User: What is the target?

Expert: It is glutaredoxin-1 from the parasite Babesia, and the binder is a nanobody.

User: Here are the sequences.

Target: METAEISAWINDHLAKSKVVVFSRSTCPYCVKASGILMGEAPSDVTIVDLDDNPNRPAIMEYFRETTGAATVPRVFIGGKFYGDCSKTVSTLQSGELRKALQNAGCHLK

Starting nanobody: QVQLVESGGGLVQAEGSLRLSCLVSGDTSGFLAIGWYRQAPGKQREFVARIFSNDAIDYADSVRGRFTISKDNSKKTLYLQMGSLQPEDTAVYYCRLLGAGDYWGQGTQVTVSS

A model of the two together, with the target as the first chain:
């Protein structure tokens, strides 16, 4: 799949949900970050599972180029890259995560 | 060590209901999520539903509104209430717990006839 097709696929997901988590089901960090986000704004979170996606290597390379790492989770809030699990955990604790979710228009629990 | 044992599968007519159970034993300290996956013949295993350690619940779009996941901590049992069953729900259903390790049950067959 070409880079333009990968970019379009990712941006389509980002347009449909205020919070998007690119994830793999075997990744404990992905499940931890997803659980935190589902706990804060359950109606605004989409978890995109890459396990069975044949384009996963190209998607991960795109993330390396655009976010700085070919790792999961890749958390996006308001269509912008937010961070990984570590960022999600630390900003939950500081309260900055809730501010970011509010700024993106999420319905908080 | 964690062990997961599914039960409750069987043959059911379309539009029918089933409740699956998953008995959890062993040390589950540090778990992140527990849930259900399914695998239809000739297809890849797919996510159905899960409960995160903070009690948040996530459903696959294909089952939202028809299936309900729940747990009973006193019985150490995870449940999947399946309603409005259709032939495309025919699969082996697996219980999965992710935590310190990644644990799977042996599966229970659900067959939905027209």

Where is the site?

Expert: It covers the target's Ser25 to Cys27 loop, the helical stretch from Pro28 to Gly39, and Ile47 and Asp52. Numbering is sequential along each chain, not by an antibody scheme. All structures and outcomes here are computed, not measured.

User: The first round changes the binder's Phe52 to Ala, in CDR2. What happens?

Expert: Phe52 rests against the target's Val31, Ser34, Gly35 and Met38. With Ala, computed binding goes down sharply and no reliable pose emerges. A methyl group probably cannot cover that helix face.

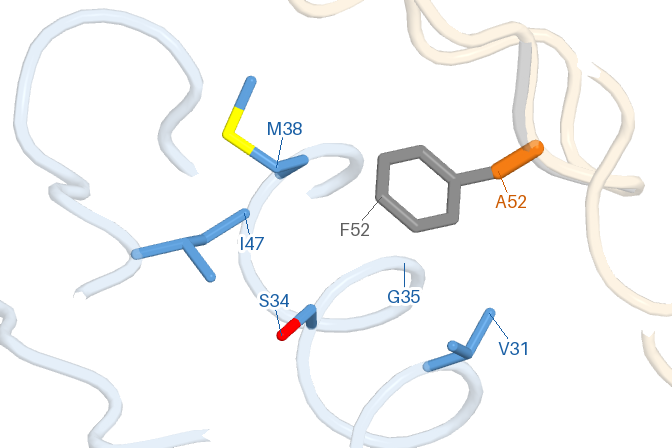
Phe52 to Ala, overlaid on the earlier pose near Val31, Gly35 and Met38, with the old side chain gray, the new one orange and target residues blue. Only one of the repeated predictions is pictured each time, with dashes for its possible hydrogen bonds; the description keeps to bonds found in a majority of the models.

User: What about Phe52 to Thr?

Expert: The same ring is replaced, and predicted affinity decreases. The nanobody docks differently, with Thr52 against the target's Thr67, suggesting that this small side chain cannot hold the original placement.

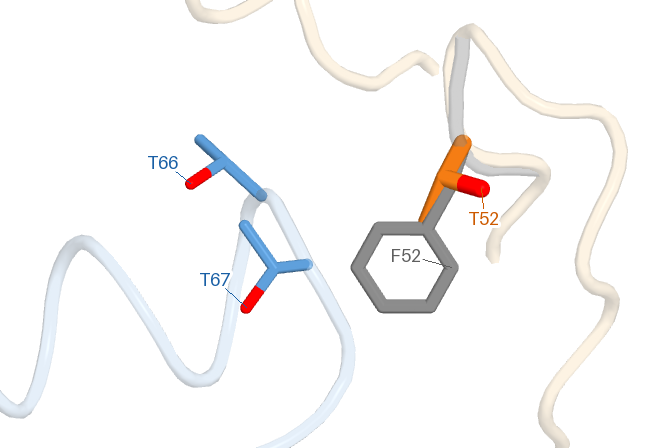
Phe52 to Thr by the target's Thr66 and Thr67, with the old binder overlaid on the new pose.

User: And Arg50 to Trp?

Expert: The binder's Arg50 only grazes the target's Val31 and Ile47. The variant ranks far worse and has no dependable pose. A rigid indole may not fit where flexible Arg does.

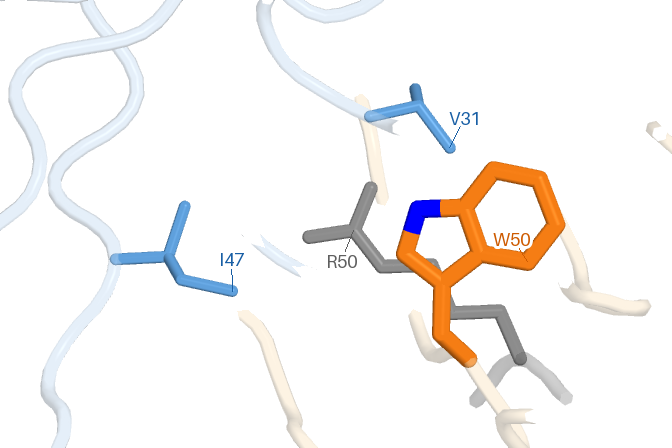
Arg50 to Trp near the target's Val31 and Ile47.

User: How does Ser53 to Asn fare?

Expert: Ser53, in CDR2, has no lasting contact with the target. The modelled interaction gets weaker. Asn makes none either, so contacts do not explain the drop.

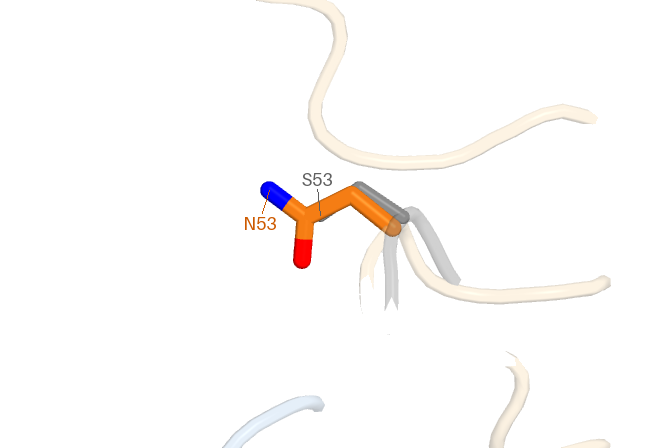
Ser53 to Asn, with no target residue close enough to draw.

User: What about Leu32 to Phe with Ala33 to Pro, in CDR1?

Expert: Leu32 leans on the target's Pro28, and Ala33 brushes Val31. The pair is predicted to bind much more weakly, with no trustworthy pose. The ring might crowd Pro28, or proline might distort the loop.

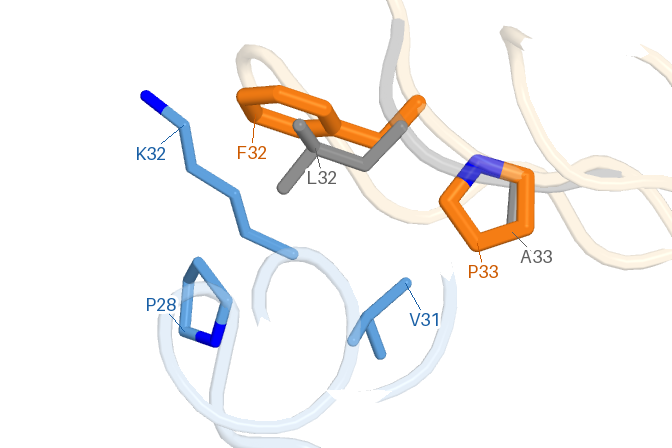
Leu32 to Phe and Ala33 to Pro, overlaid on the earlier pose near Pro28, Val31 and Lys32.

User: And Ala33 to Pro with Asp102 to Leu?

Expert: Ala33 skims the target's Val31, as CDR3's Asp102 does Thr26. Predicted affinity decreases steeply, and the placement is uncertain. Proline, shared with the previous round, is a suspect but is never tested alone.

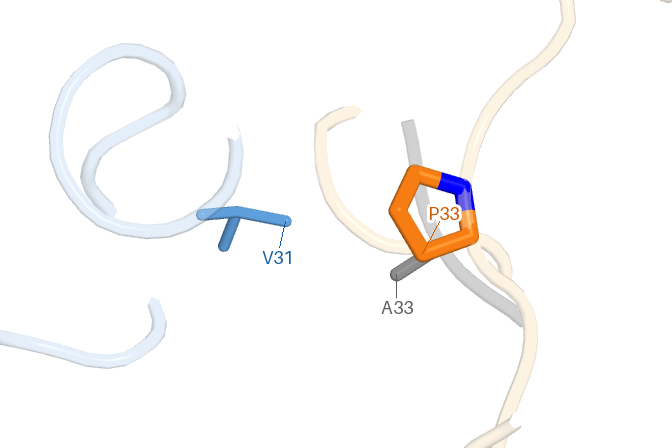
Ala33 to Pro, overlaid on the earlier pose beside the target's Val31.

User: Leu32 to Met with Asp58 to Phe?

Expert: Leu32 sits on the target's Pro28, while Asp58 in CDR2 lightly touches Met38 and Ile47. This design ranks far worse and finds no convincing pose. Either losing Leu's branched shape or adding bulk at 58 could be responsible.

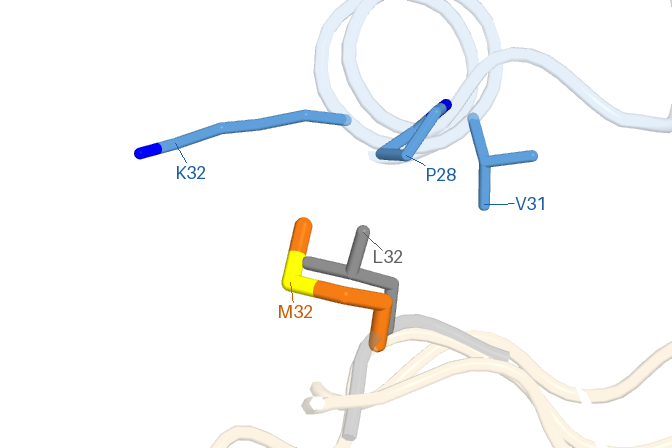
Leu32 to Met, overlaid on the earlier pose near Pro28, Val31 and Lys32.

User: What do Phe52 to His and Asp58 to Ser do together?

Expert: Phe52 covers the target's helix, and Asp58 lies at the fringe by Met38 and Ile47. Computed binding goes down a long way, leaving no reliable pose. His may be too polar for that patch, though Ser58 could also contribute.

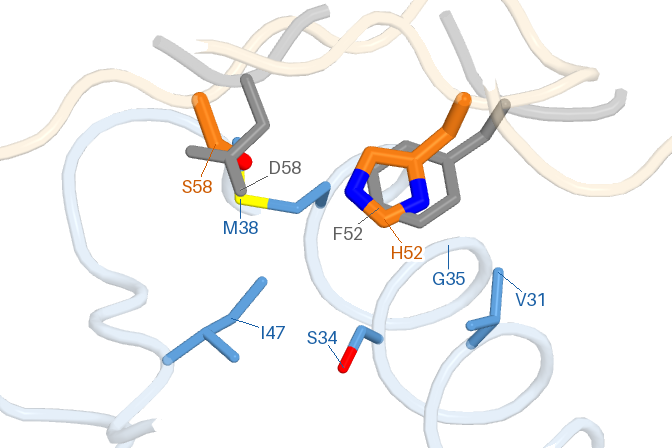
Phe52 to His and Asp58 to Ser near the target's Val31, Met38 and Ile47.

User: And Phe52 to Asn?

Expert: This removes the ring from the target's Val31 and Met38, and the modelled interaction gets weaker. The pose shifts, leaving Asn52 faintly touching Thr66 and Thr67. An amide seems a poor substitute for hydrophobic packing.

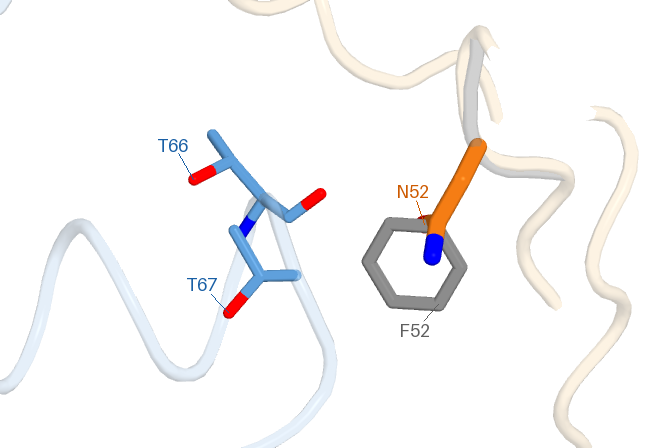
Phe52 to Asn by the target's Thr66 and Thr67, with the old binder overlaid on the new pose.

User: What about Arg96 to Phe, in CDR3?

Expert: Arg96 hydrogen-bonds to the target's Ser25, including its backbone. Predicted affinity increases, and this design replaces the start as the incumbent, the best so far. Phe96 lies against Thr26, while the binder's Tyr37 now packs and hydrogen-bonds with Ser25, plausibly making up for the lost bonds.

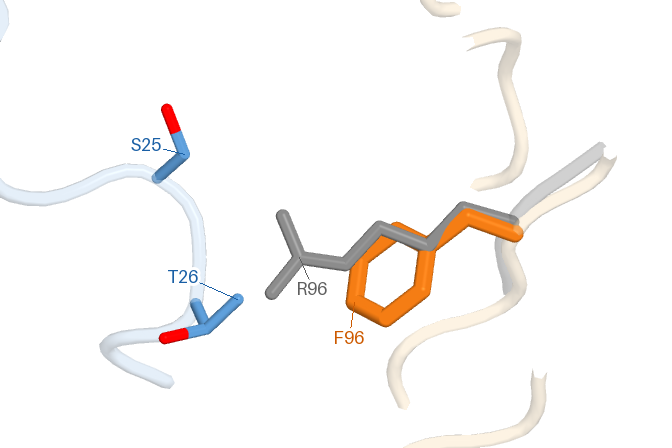
Arg96 to Phe beside the target's Ser25 and Thr26.

User: Ser53 to Asp, on that incumbent?

Expert: Ser53 still has no steady partner. Computed binding goes up, and the change is kept. Asp53 forms a salt bridge with the target's Lys32. Since the similarly sized but neutral Asn did not help earlier, charge is the likely reason.

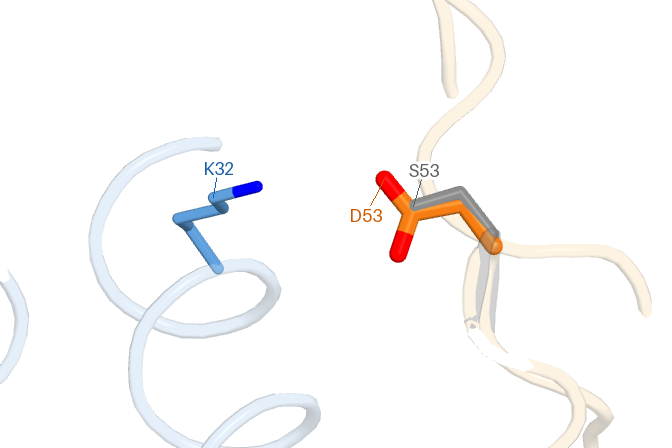
Ser53 to Asp beside the target's Lys32.

User: And Phe31 to Ile?

Expert: Phe31, in CDR1, does not consistently reach the target. Predicted affinity is about the same, so the incumbent stays. Ile makes no stable contact either, which probably explains the indifference.

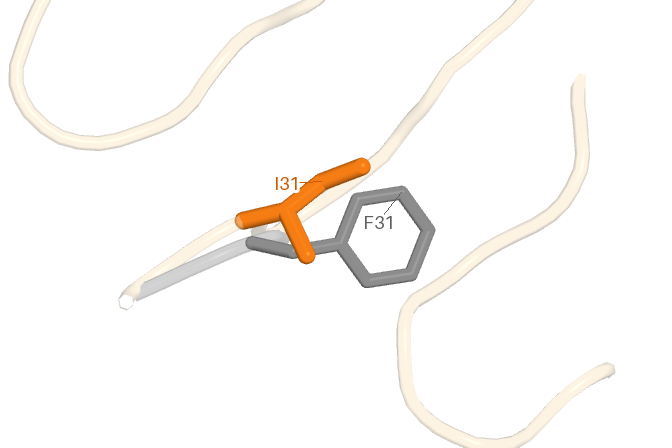
Phe31 to Ile, with no target residue close enough to draw.

User: What about Ile57 to Leu with Phe96 to Arg?

Expert: The binder's Ile57 grazes the target's Met38, and Phe96 rests on Thr26. The pair is predicted to bind more tightly and becomes the incumbent. Leu57 still only brushes Met38, Arg96 packs and hydrogen-bonds with Ser25, and the binder's Leu98 loses its packing on Thr26. Neither change can take the credit alone. Phe beat Arg earlier, so the preference at 96 may depend on Asp53 or Leu57.

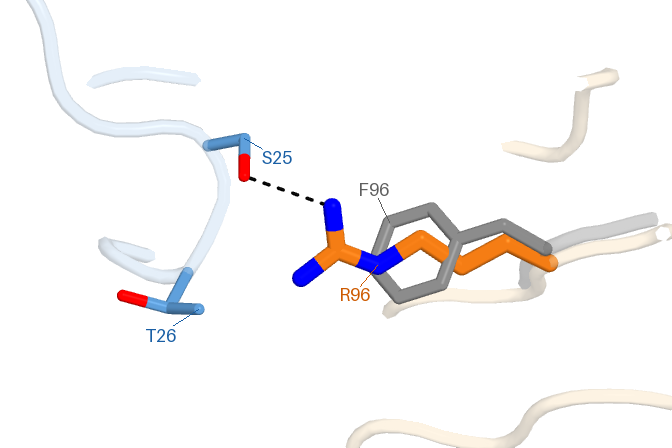
Phe96 to Arg beside the target's Ser25 and Thr26.

User: Ala56 to Ser with Asp102 to Glu?

Expert: Ala56 sits against the target's Met38, and Asp102 skims Thr26. The modelled interaction gets much weaker. Ser56 keeps Met38 and hydrogen-bonds to Gly39's backbone, Glu102 packs on Thr26, and other contacts appear, including a salt bridge from the binder's Arg50 to the target's Asp49. However, Asp53's bridge to Lys32 disappears, as does the packing of Arg96 on Ser25 and Leu98 on Val31. Those losses apparently outweigh the gains.

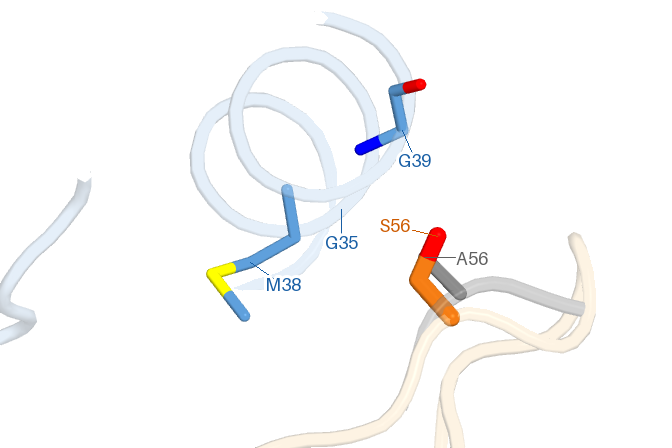
Ala56 to Ser near the target's Gly35, Met38 and Gly39.

User: How about Asn54 to Ser?

Expert: Asn54 hydrogen-bonds to the backbone of the target's Gly35. Computed binding goes down sharply. Ser keeps that bond, but the binder's Arg96 lets go of Ser25, and its framework Gln44 leaves Asp52. The shorter side chain may pull the nanobody slightly out of position.

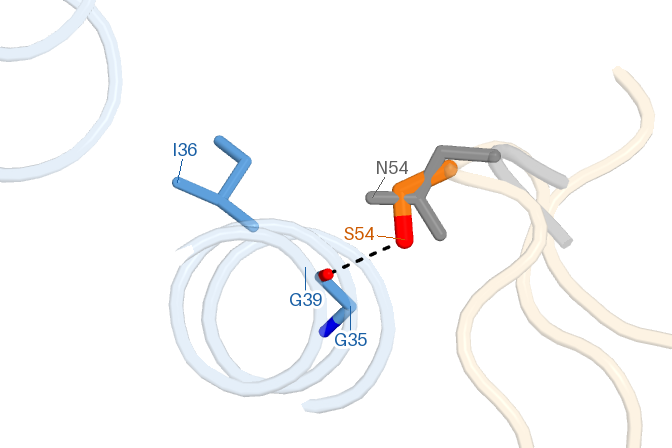
Asn54 to Ser near the target's Gly35, Ile36 and Gly39.

User: And Phe52 to Trp?

Expert: Phe52 still spans the target's Val31, Ser34, Gly35 and Met38. With Trp, predicted affinity decreases greatly, although the indole keeps these contacts and also reaches Ile47. The contacts offer no explanation, but the larger ring may fit with strain.

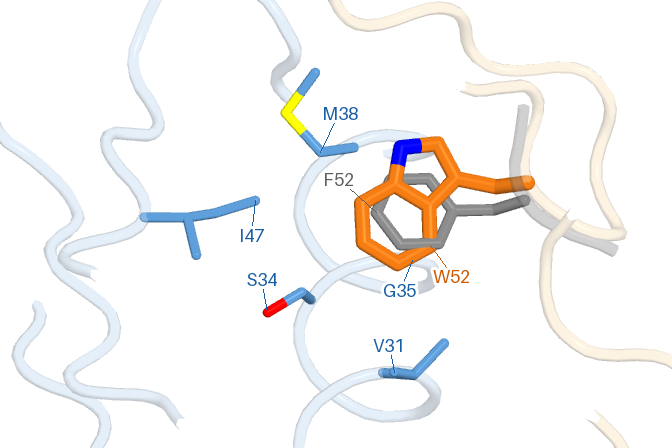
Phe52 to Trp near the target's Val31, Ser34, Gly35, Met38 and Ile47.

User: Which design is best overall?

Expert: The one carrying Ser53 to Asp and Ile57 to Leu, with Arg restored at 96. It ranks far better than the start, and its interface is predicted with confidence.

Final nanobody: QVQLVESGGGLVQAEGSLRLSCLVSGDTSGFLAIGWYRQAPGKQREFVARIFDNDALDYADSVRGRFTISKDNSKKTLYLQMGSLQPEDTAVYYCRLLGAGDYWGQGTQVTVSS

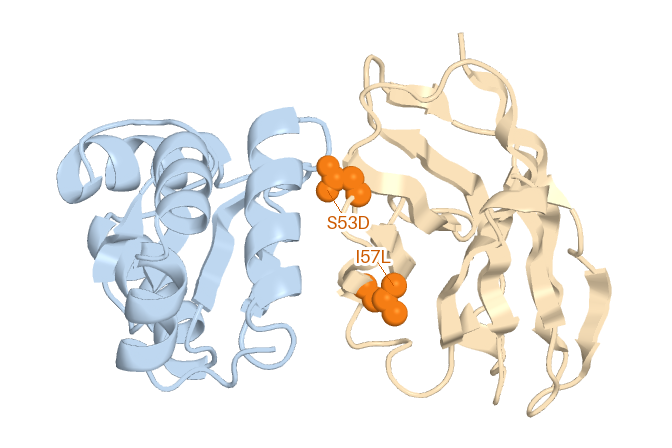
The final complex, with the target pale blue, the binder pale orange and side chains that differ from the start as orange spheres.

User: What does this target want from a binder?

Expert: The predictions favor Phe at binder position 52, over the target's Val31, Ser34, Gly35 and Met38. Beside it, they favor Asp53 paired with Lys32, and Asn54 bonded to Gly35's backbone. They also favor engaging the Ser25 and Thr26 loop, with Arg or Phe at 96 depending on context. The binder's Leu32 on Pro28, Ala56 on Met38, Leu98 on Val31 and Gln44 on Asp52 complete the interface, though none is tested alone.

They disfavor smaller, polar or larger replacements at 52, Trp at 50, Asn at 53, Ser at 54 and, less certainly, Pro at 33. Extra contacts do not guarantee tighter predicted binding, especially when they displace existing ones.